The starting design was an 86-residue minibinder directed at a retropepsin-like domain-containing protein from Riflebacteria bacterium. All structures and binding effects described here were computed; none was measured in a laboratory.

Target sequence: MRDELPTIRAAVRGPLGRVKLTRVVVDSGSSMTIMDSGFAASIDLTADRACGDSRIRGPTGPSLGYRIIAPTIGVLGRILADHEIRVHDLTEDMEIDGVIGMDVLGRGKLILDTPEHTVEFHWK

Starting design: RLKVRLSKNMTAKQALNLAIQLILFSEDGEADLSKDGKLIIDIIDKNGNKITITFDLKKKTYEIRVKDKDGKEIKFSPKPDVFILD

The predicted pose of the binder on its target:
Amino acid sequence: MRDELPTIRAAVRGPLGRVKLTRVVVDSGSSMTIMDSGFAASIDLTADRACGDSRIRGPTGPSLGYRIIAPTIGVLGRILADHEIRVHDLTEDMEIDGVIGMDVLGRGKLILDTPEHTVEFHWK
Amino acid sequence: RLKVRLSKNMTAKQALNLAIQLILFSEDGEADLSKDGKLIIDIIDKNGNKITITFDLKKKTYEIRVKDKDGKEIKFSPKPDVFILD
């Protein structure tokens, strides 16, 4: 049984002009922002455009992916330009398309109200 | 609710930032800017209305089409430069 982590919405723009809404988990335990490979592909954030390799440790062993620059991420009340993300397969048992990590969350004050299922974020 | 100002003279950057703002406020949404300067923003509001905002950035025009959850077209005039999204 997995505890429900707080989710928020993000809008991500790919390199060819596509923008899509996605839902992401707020996870201060992740050092980096990660997007699901299926979602990333749907907005042209594909491996052929990657700036490097990425490896993370998953529950069944290493996950291989890539690092790529998202031209625009609208999240937590701001628009981030040219933000590096990692792209990995996240589809098993998840109803979300990504994780917002400390690369973003470390730029402000995060307030989680788990009984109310709310997230507040105040940029520094 | 979200209150935004629309303009015929938006740059591509301004229009994409507007698209992101609208999508984030909507129940669901997406947008696509073609290389010939046509931006289509498709969103669904909290009442199930389907809203399509189309910018032609080269001709400097825009239009809005709204269909309710039953598919019936709602007449909408963009005469005011303000659009309100529930």

The binder lay against a site made largely of strands. On its first helix, Leu16, Asn17, Ile20, Ile23 and Leu24 covered a target surface that included Ala11, Arg13, Val19, Leu21, Thr72 and Ile79. In the following loop, the backbone of binder Ser26 hydrogen-bonded to target Arg9. The binder's second strand then paired with the target, Gly29, Ala31 and Leu33 forming backbone hydrogen bonds with target Leu21, Val19 and Gly17, respectively.

Each mutant was made from, and compared with, the reference: the best design up to that point, initially the starting design. All edits were in the binder.

## Mutant 1

Asparagine 17 to leucine, with alanine 31 to glycine, had a strongly negative predicted effect, and no reliable pose emerged. Asn17 had rested on target Ile79, and Ala31 had both paired with and packed against target Val19. Glycine removes that methyl group and makes a strand more flexible, which may have loosened the pairing, although the leucine could also have been responsible.

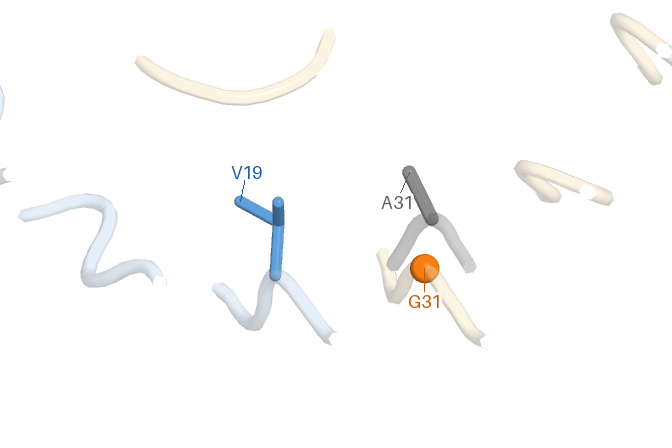
Alanine 31 to glycine near target Val19, overlaid on the reference pose, with the old side chain in gray, the new in orange and target residues in blue. Dashes in these pictures mark polar contacts in a single prediction; only those that persist from model to model count as bonds in the text.

## Mutant 2

For glutamate 27 to aspartate, glutamate 30 to proline and aspartate 32 to serine, the predicted effect was strongly negative. The binder could not be placed with confidence. All three positions lay in the pairing strand, where Glu30 had packed against target Lys20 and the others made only glancing contact. Proline lacks an amide hydrogen and restricts the backbone, making it a plausible cause.

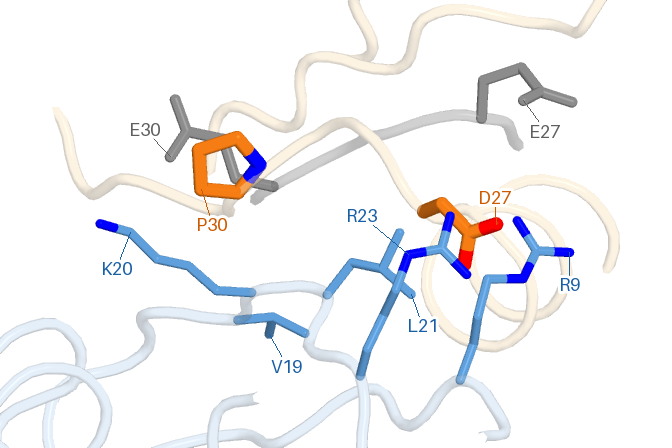
Glutamate 27 to aspartate and glutamate 30 to proline, overlaid on the reference pose near target Arg9, Lys20, Leu21 and Arg23.

## Mutant 3

Combining leucine 24 to isoleucine with glutamate 27 to leucine gave a large negative predicted effect and left the pose uncertain. Leu24 had covered target Arg9, Ala10, Ala11 and Gly74, while Glu27 had brushed target Arg9, Leu21 and Arg23. Removing an acid beside two arginines may have been costly, but the altered branching at position 24 could not be excluded.

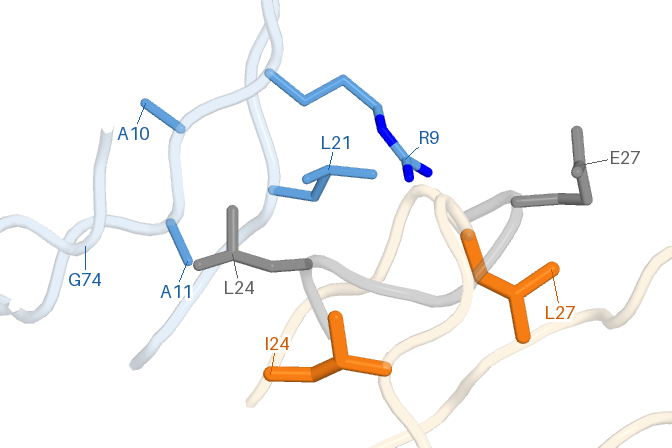
Leucine 24 to isoleucine and glutamate 27 to leucine, overlaid on the reference pose near target Arg9, Ala11, Leu21 and Gly74.

## Mutant 4

The predicted effect of serine 26 to tyrosine and glutamate 30 to arginine was strongly negative. Tyr26 lost the hydrogen bond to target Arg9, and Arg30 gave up the packing on target Lys20, only grazing Val19. Binder Gly29 also stopped pairing with target Leu21. A bulky loop residue, or a positive charge near the lysine, may have displaced the start of the strand.

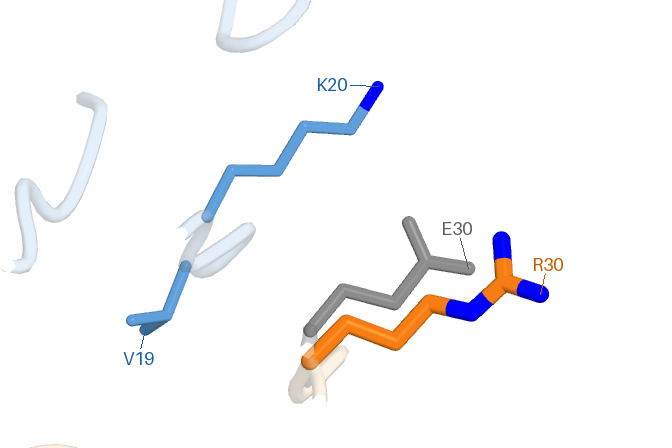
Glutamate 30 to arginine, with target Val19 and Lys20.

## Mutant 5

Three helix edits, leucine 16 to phenylalanine, isoleucine 23 to tyrosine and phenylalanine 25 to glutamate, produced a strongly negative predicted effect. No dependable pose was found. Leu16 had leaned on target Arg13 and Ile23 on target Val19 and Leu21, whereas Phe25 had hardly reached the target. The new aromatic rings may have been too large for the space under the helix.

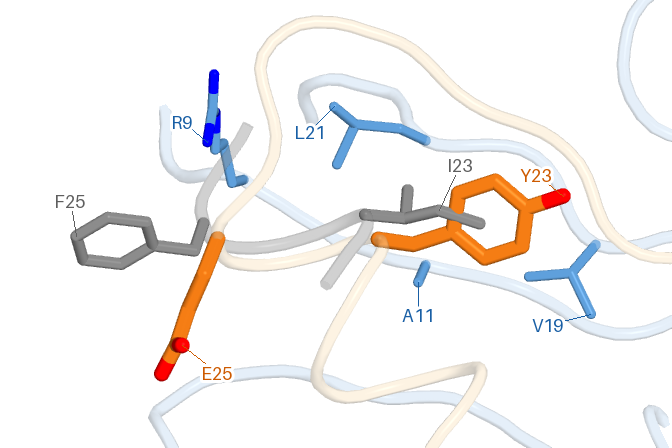
Isoleucine 23 to tyrosine and phenylalanine 25 to glutamate, with target Arg9, Ala11, Val19 and Leu21.

## Mutant 6

With leucine 16 to methionine, aspartate 28 to tyrosine and alanine 31 to serine, the predicted effect was negative. Met16 still packed on target Arg13, and Tyr28 remained peripheral. Ser31 kept its backbone bond to target Val19 but lost the packing, and binder Leu33 no longer paired with target Gly17. New salt bridges from binder Glu27 and Asp32 to target Arg9 and Arg18 did not compensate, perhaps because a hydroxyl suited the valine less than a methyl did.

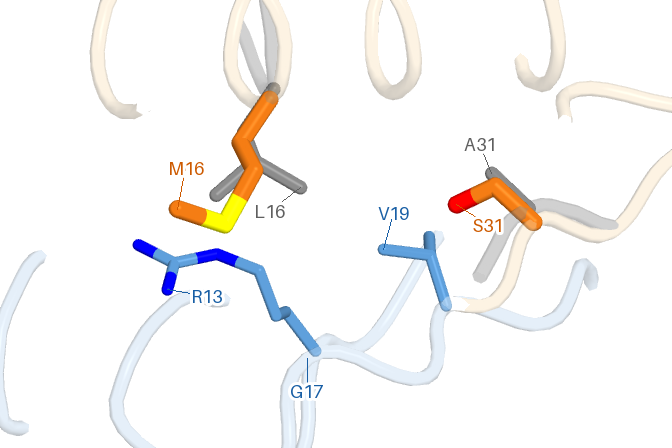
Alanine 31 to serine and leucine 16 to methionine, with target Arg13, Gly17 and Val19.

## Mutant 7

Isoleucine 20 to valine, leucine 24 to valine and aspartate 32 to tryptophan together had a positive predicted effect, and this mutant became the reference. Val20 kept target Thr72 and exchanged Ala11 and Ile79 for Val19, while Val24 retained target Arg9 and Ala10. Trp32 packed on target Arg18, which the aspartate had only skimmed.

Binder Leu16 gained target Gly17 and binder Ile23 gained target Ala11, although the backbone bond from binder Leu33 was lost. Smaller side chains may have let the helix settle differently, and an indole is well suited to lying against arginine, but the contributions were not separated.

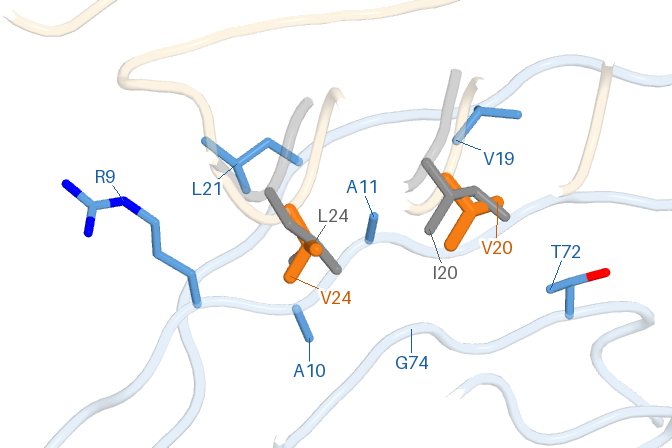
Leucine 24 to valine and isoleucine 20 to valine, with target Arg9, Ala10, Ala11, Val19 and Thr72.

## Mutant 8

A negative predicted effect followed serine 26 to alanine and phenylalanine 76 to serine. Ala26 lost the hydrogen bond to target Arg9 and only brushed that residue and Leu21. Because the bond came from the backbone, serine may have helped by shaping the loop. Position 76 had no stable target contact in either form, though an effect on the binder's fold was possible.

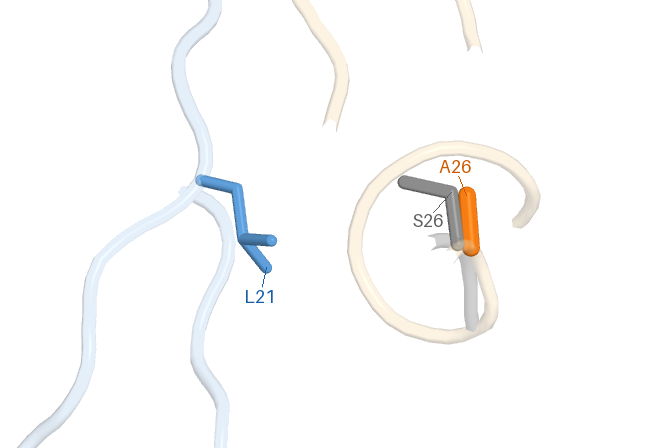
Serine 26 to alanine, with target Leu21.

## Mutant 9

For asparagine 17 to aspartate and phenylalanine 25 to histidine, the predicted effect was positive, and both edits were carried into the new reference. Asp17 packed on target Ile79 as asparagine had, and position 25 stayed clear of the target. The contacts therefore did not explain the gain, although added negative charge might suit this arginine-rich site.

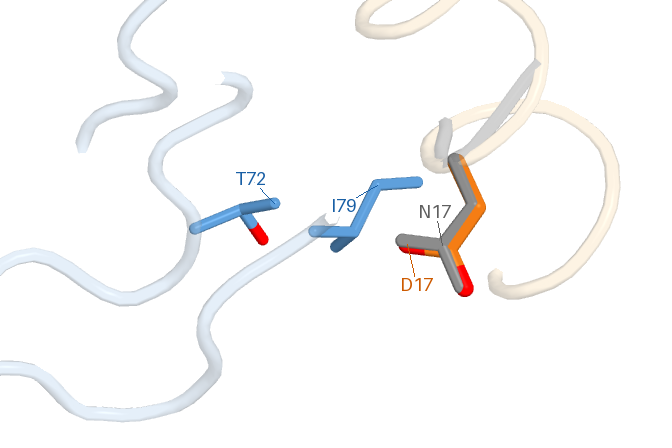
Asparagine 17 to aspartate, with target Thr72 and Ile79.

## Mutant 10

Pairing isoleucine 23 to threonine with serine 26 to asparagine made the predicted effect negative. Thr23 still met target Ala11, Val19 and Leu21, but offered them less nonpolar surface. Asn26 lost the bond to target Arg9, and binder Gly29 lost its pairing with target Leu21. Binder Val20 gained target Ala11, Arg13 and Ile79 as binder Asp17 left Ile79, suggesting that the helix had shifted.

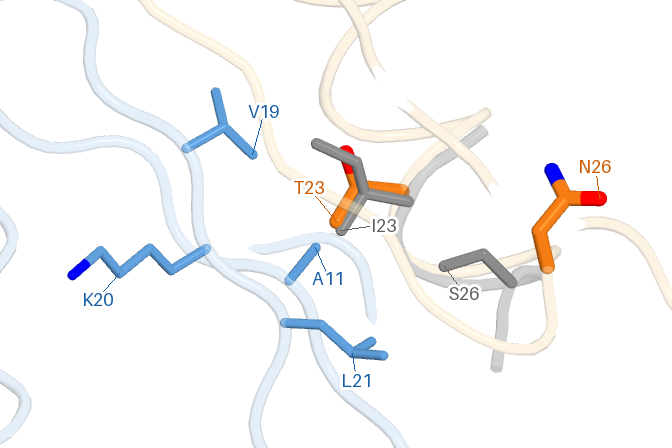
Isoleucine 23 to threonine and serine 26 to asparagine, with target Ala11, Val19, Lys20 and Leu21.

## Mutant 11

The predicted effect of valine 24 to glutamate and aspartate 45 to threonine was essentially neutral, so the reference stood. Val24 had packed on target Arg9, Ala10 and Ala11. Glu24 instead lay against target Gly74 and Val75 and hydrogen-bonded to the backbone of Val75, Leu76 and Gly77. Binder Val20 replaced Asp17 on target Ile79, and position 45 remained outside the interface. The new bonds may only have offset the lost packing.

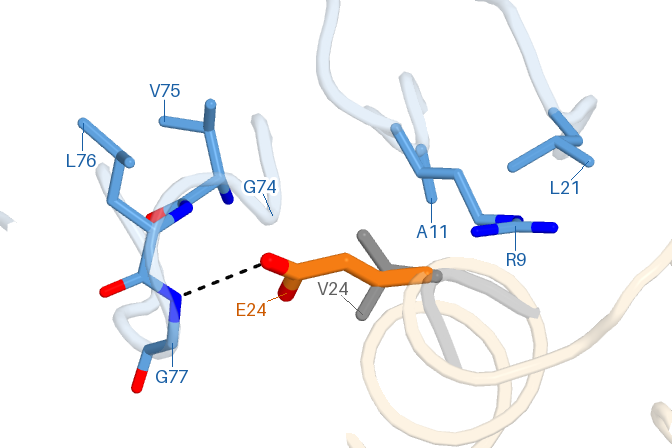
Valine 24 to glutamate, with target Arg9, Ala11 and Gly74 through Gly77.

## Mutant 12

Valine 24 to glutamate, this time with valine 82 to serine, had a positive predicted effect, and the mutant became the reference. Glu24 again reached the backbone of target Val75, Leu76 and Gly77, where amide groups could satisfy a carboxylate, and its own backbone now bonded to target Arg9. Binder Gln21 gained target Ile79, and binder Glu27 formed a salt bridge with target Arg23.

Neither residue at position 82 contacted the target consistently. Since mutants 11 and 12 differed only away from the interface, the origin of their difference was unclear, and glutamate alone could not be credited.

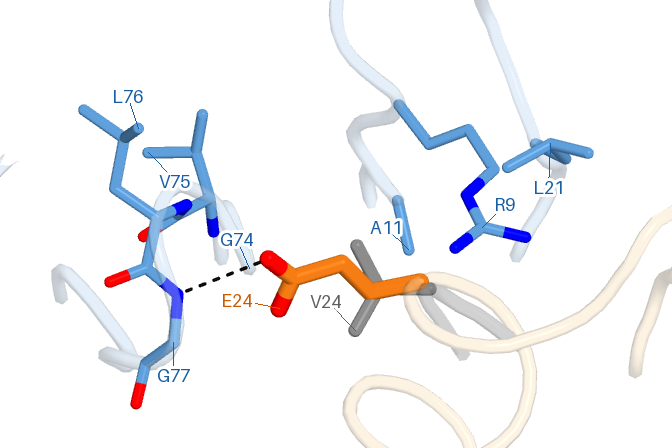
Valine 24 to glutamate, with target Arg9, Leu21 and Gly74 through Gly77.

## Mutant 13

Aspartate 28 to glutamate, threonine 61 to glutamine and phenylalanine 83 to isoleucine had a negligible predicted effect and were not retained. Glu28, like the aspartate, only grazed target Leu21, and the other two positions stayed off the interface, consistent with the unchanged result.

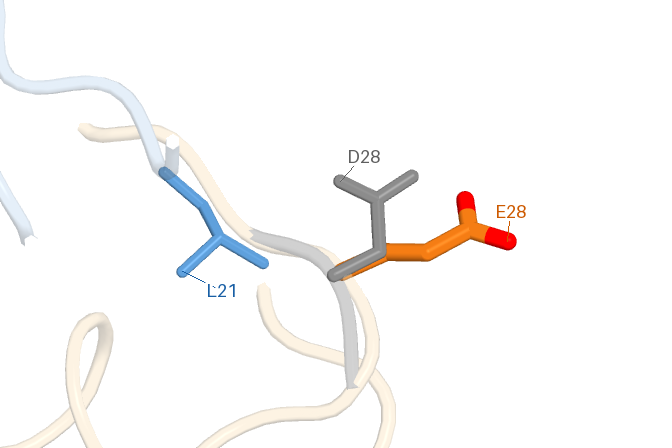
Aspartate 28 to glutamate, with target Leu21.

## Mutant 14

After aspartate 17 to phenylalanine and serine 26 to tryptophan, the predicted effect was strongly negative, with no trustworthy pose. Asp17 had rested on target Ile79, and Ser26 had bonded to target Arg9. Either ring could have crowded the interface. The result resembled those of mutants 1 and 4, which also placed larger, more hydrophobic residues at one of these positions.

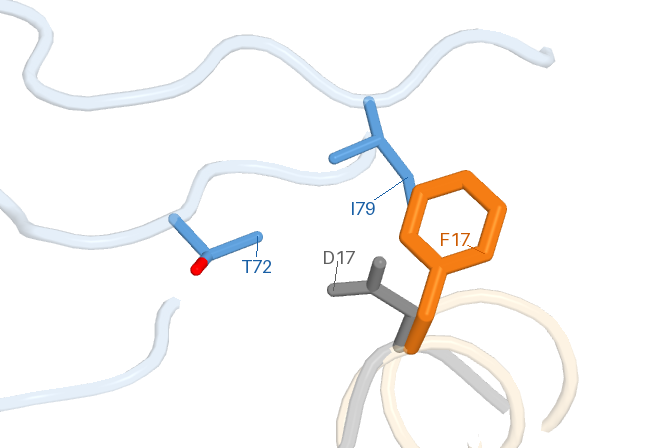
Aspartate 17 to phenylalanine, overlaid on the reference pose near target Thr72 and Ile79.

## Mutant 15

Introducing isoleucine 23 to tryptophan and glycine 29 to asparagine had a large negative predicted effect. The binding pose became uncertain. Ile23 had fitted against target Ala11, Val19 and Leu21, probably leaving little room for an indole. Gly29 had paired with target Leu21, and adding a side chain there may have obstructed the strand.

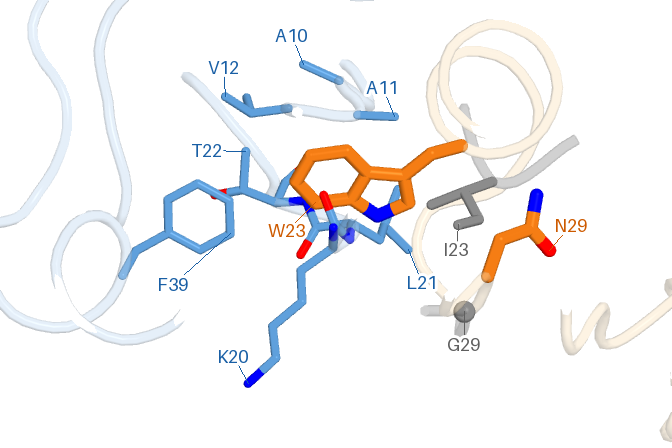
Isoleucine 23 to tryptophan and glycine 29 to asparagine, overlaid on the reference pose near target Ala11, Lys20, Leu21 and Thr22.

## Mutant 16

The predicted effect was strongly negative for glutamate 24 to aspartate with glutamate 27 to leucine. Asp24 kept only the packing on target Gly74, apparently too short to reach the backbone of Val75 through Gly77. Leu27 made a backbone bond to target Arg9 but could not keep the salt bridges to Arg9 and Arg23. Binder Gly29 also lost its pairing, while binder Val20 gained target Arg13. Both acidic anchors were thus lost together.

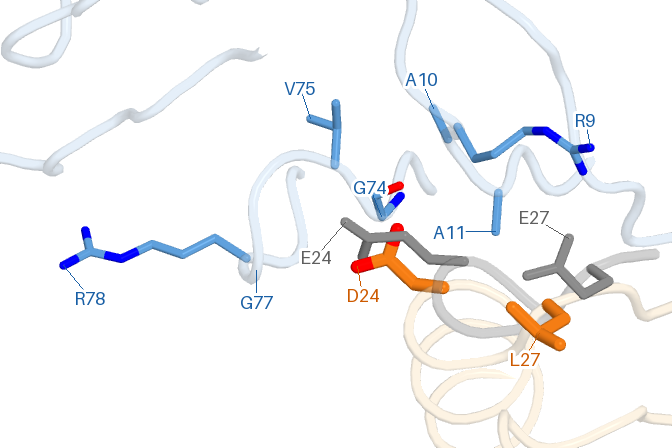
Glutamate 24 to aspartate and glutamate 27 to leucine, with target Arg9, Gly74, Val75 and Gly77.

## Mutant 17

Isoleucine 23 to leucine, glutamate 24 to lysine and leucine 33 to phenylalanine gave a strongly negative predicted effect and no confident placement. Lysine cannot accept the hydrogen bonds that Glu24 had made with the target backbone, and it brought positive charge near target Arg9. Reshaping Ile23, which had sat on target Ala11, Val19 and Leu21, or enlarging Leu33 beside target Gly17 may also have contributed.

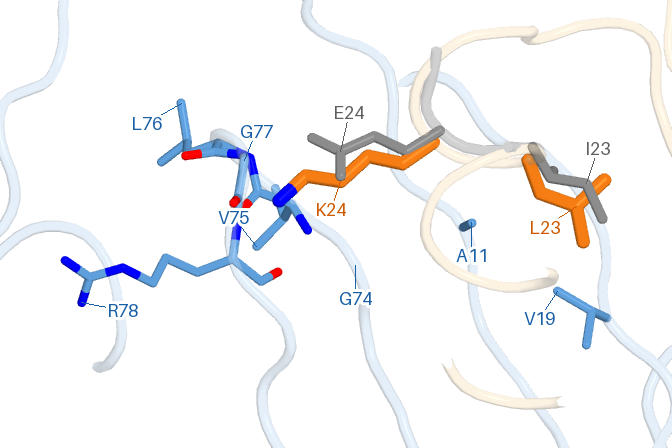
Glutamate 24 to lysine and isoleucine 23 to leucine, overlaid on the reference pose near target Ala11, Val19 and Gly74 through Arg78.

## Mutant 18

For valine 20 to alanine, glutamate 24 to alanine and glutamate 30 to glutamine, the predicted effect was negative. Ala20 only skimmed target Val19, Thr72 and Ile79, which valine had packed against. Ala24 rested on target Ala10 without any of glutamate's hydrogen bonds, and binder Glu27 lost its salt bridge to target Arg23. Gln30 gained packing on target Lys20, apparently too little to make up for the two truncations.

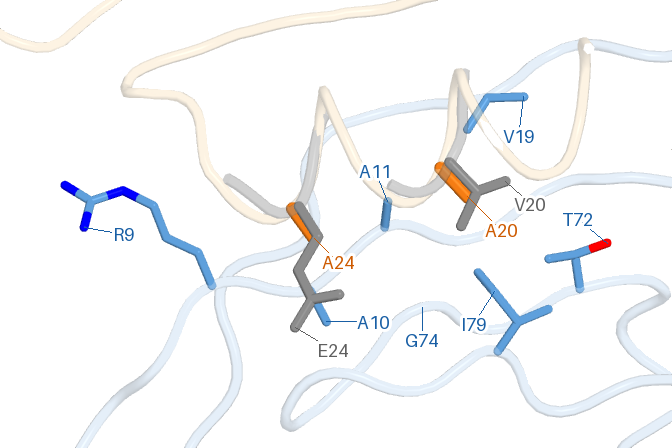
Glutamate 24 to alanine and valine 20 to alanine, with target Ala10, Val19, Thr72, Gly74 and Ile79.

## The final design and what the target favors

Mutant 12 was the best design overall, with a confidently modelled interface and a large positive predicted effect relative to the start. It carried asparagine 17 to aspartate, isoleucine 20 to valine, leucine 24 to glutamate (by way of valine), phenylalanine 25 to histidine, aspartate 32 to tryptophan and valine 82 to serine.

Final design: RLKVRLSKNMTAKQALDLAVQLIEHSEDGEAWLSKDGKLIIDIIDKNGNKITITFDLKKKTYEIRVKDKDGKEIKFSPKPDSFILD

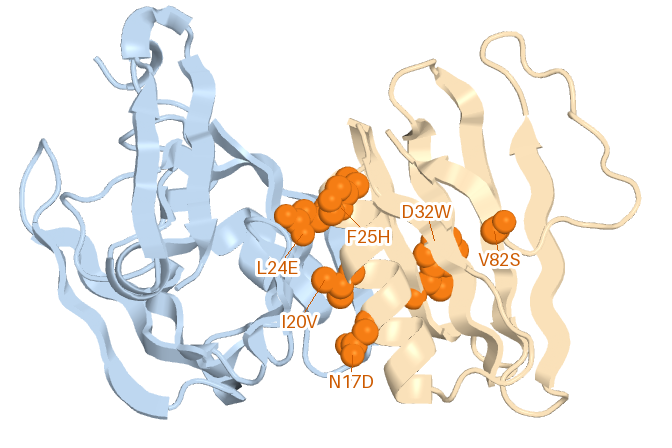
The final complex, with the target in pale blue, the binder in pale orange and side chains that differ from the start as orange spheres.

Because edits always came in groups, the preferences at single positions remained inferences. The predictions favored a helix with moderately sized aliphatic residues: binder Val20 on target Val19, Thr72 and Ile79, Ile23 on target Ala11, Val19 and Leu21, and Leu16 on target Arg13. Beside target Ile79, they favored a small polar residue at binder position 17. Position 24 accommodated leucine or valine, but the best design used glutamate, long enough to reach the backbone of target Val75 through Gly77.

Beyond the helix, the predictions favored binder Ser26 at target Arg9, Glu27 bridging target Arg9 and Arg23, and Gly29 and Ala31 pairing with target Leu21 and Val19. They argued against aromatic residues at binder positions 16, 17, 23 and 26, proline in the pairing strand, positive charge at 24 or 30, and loss of the acid at 27.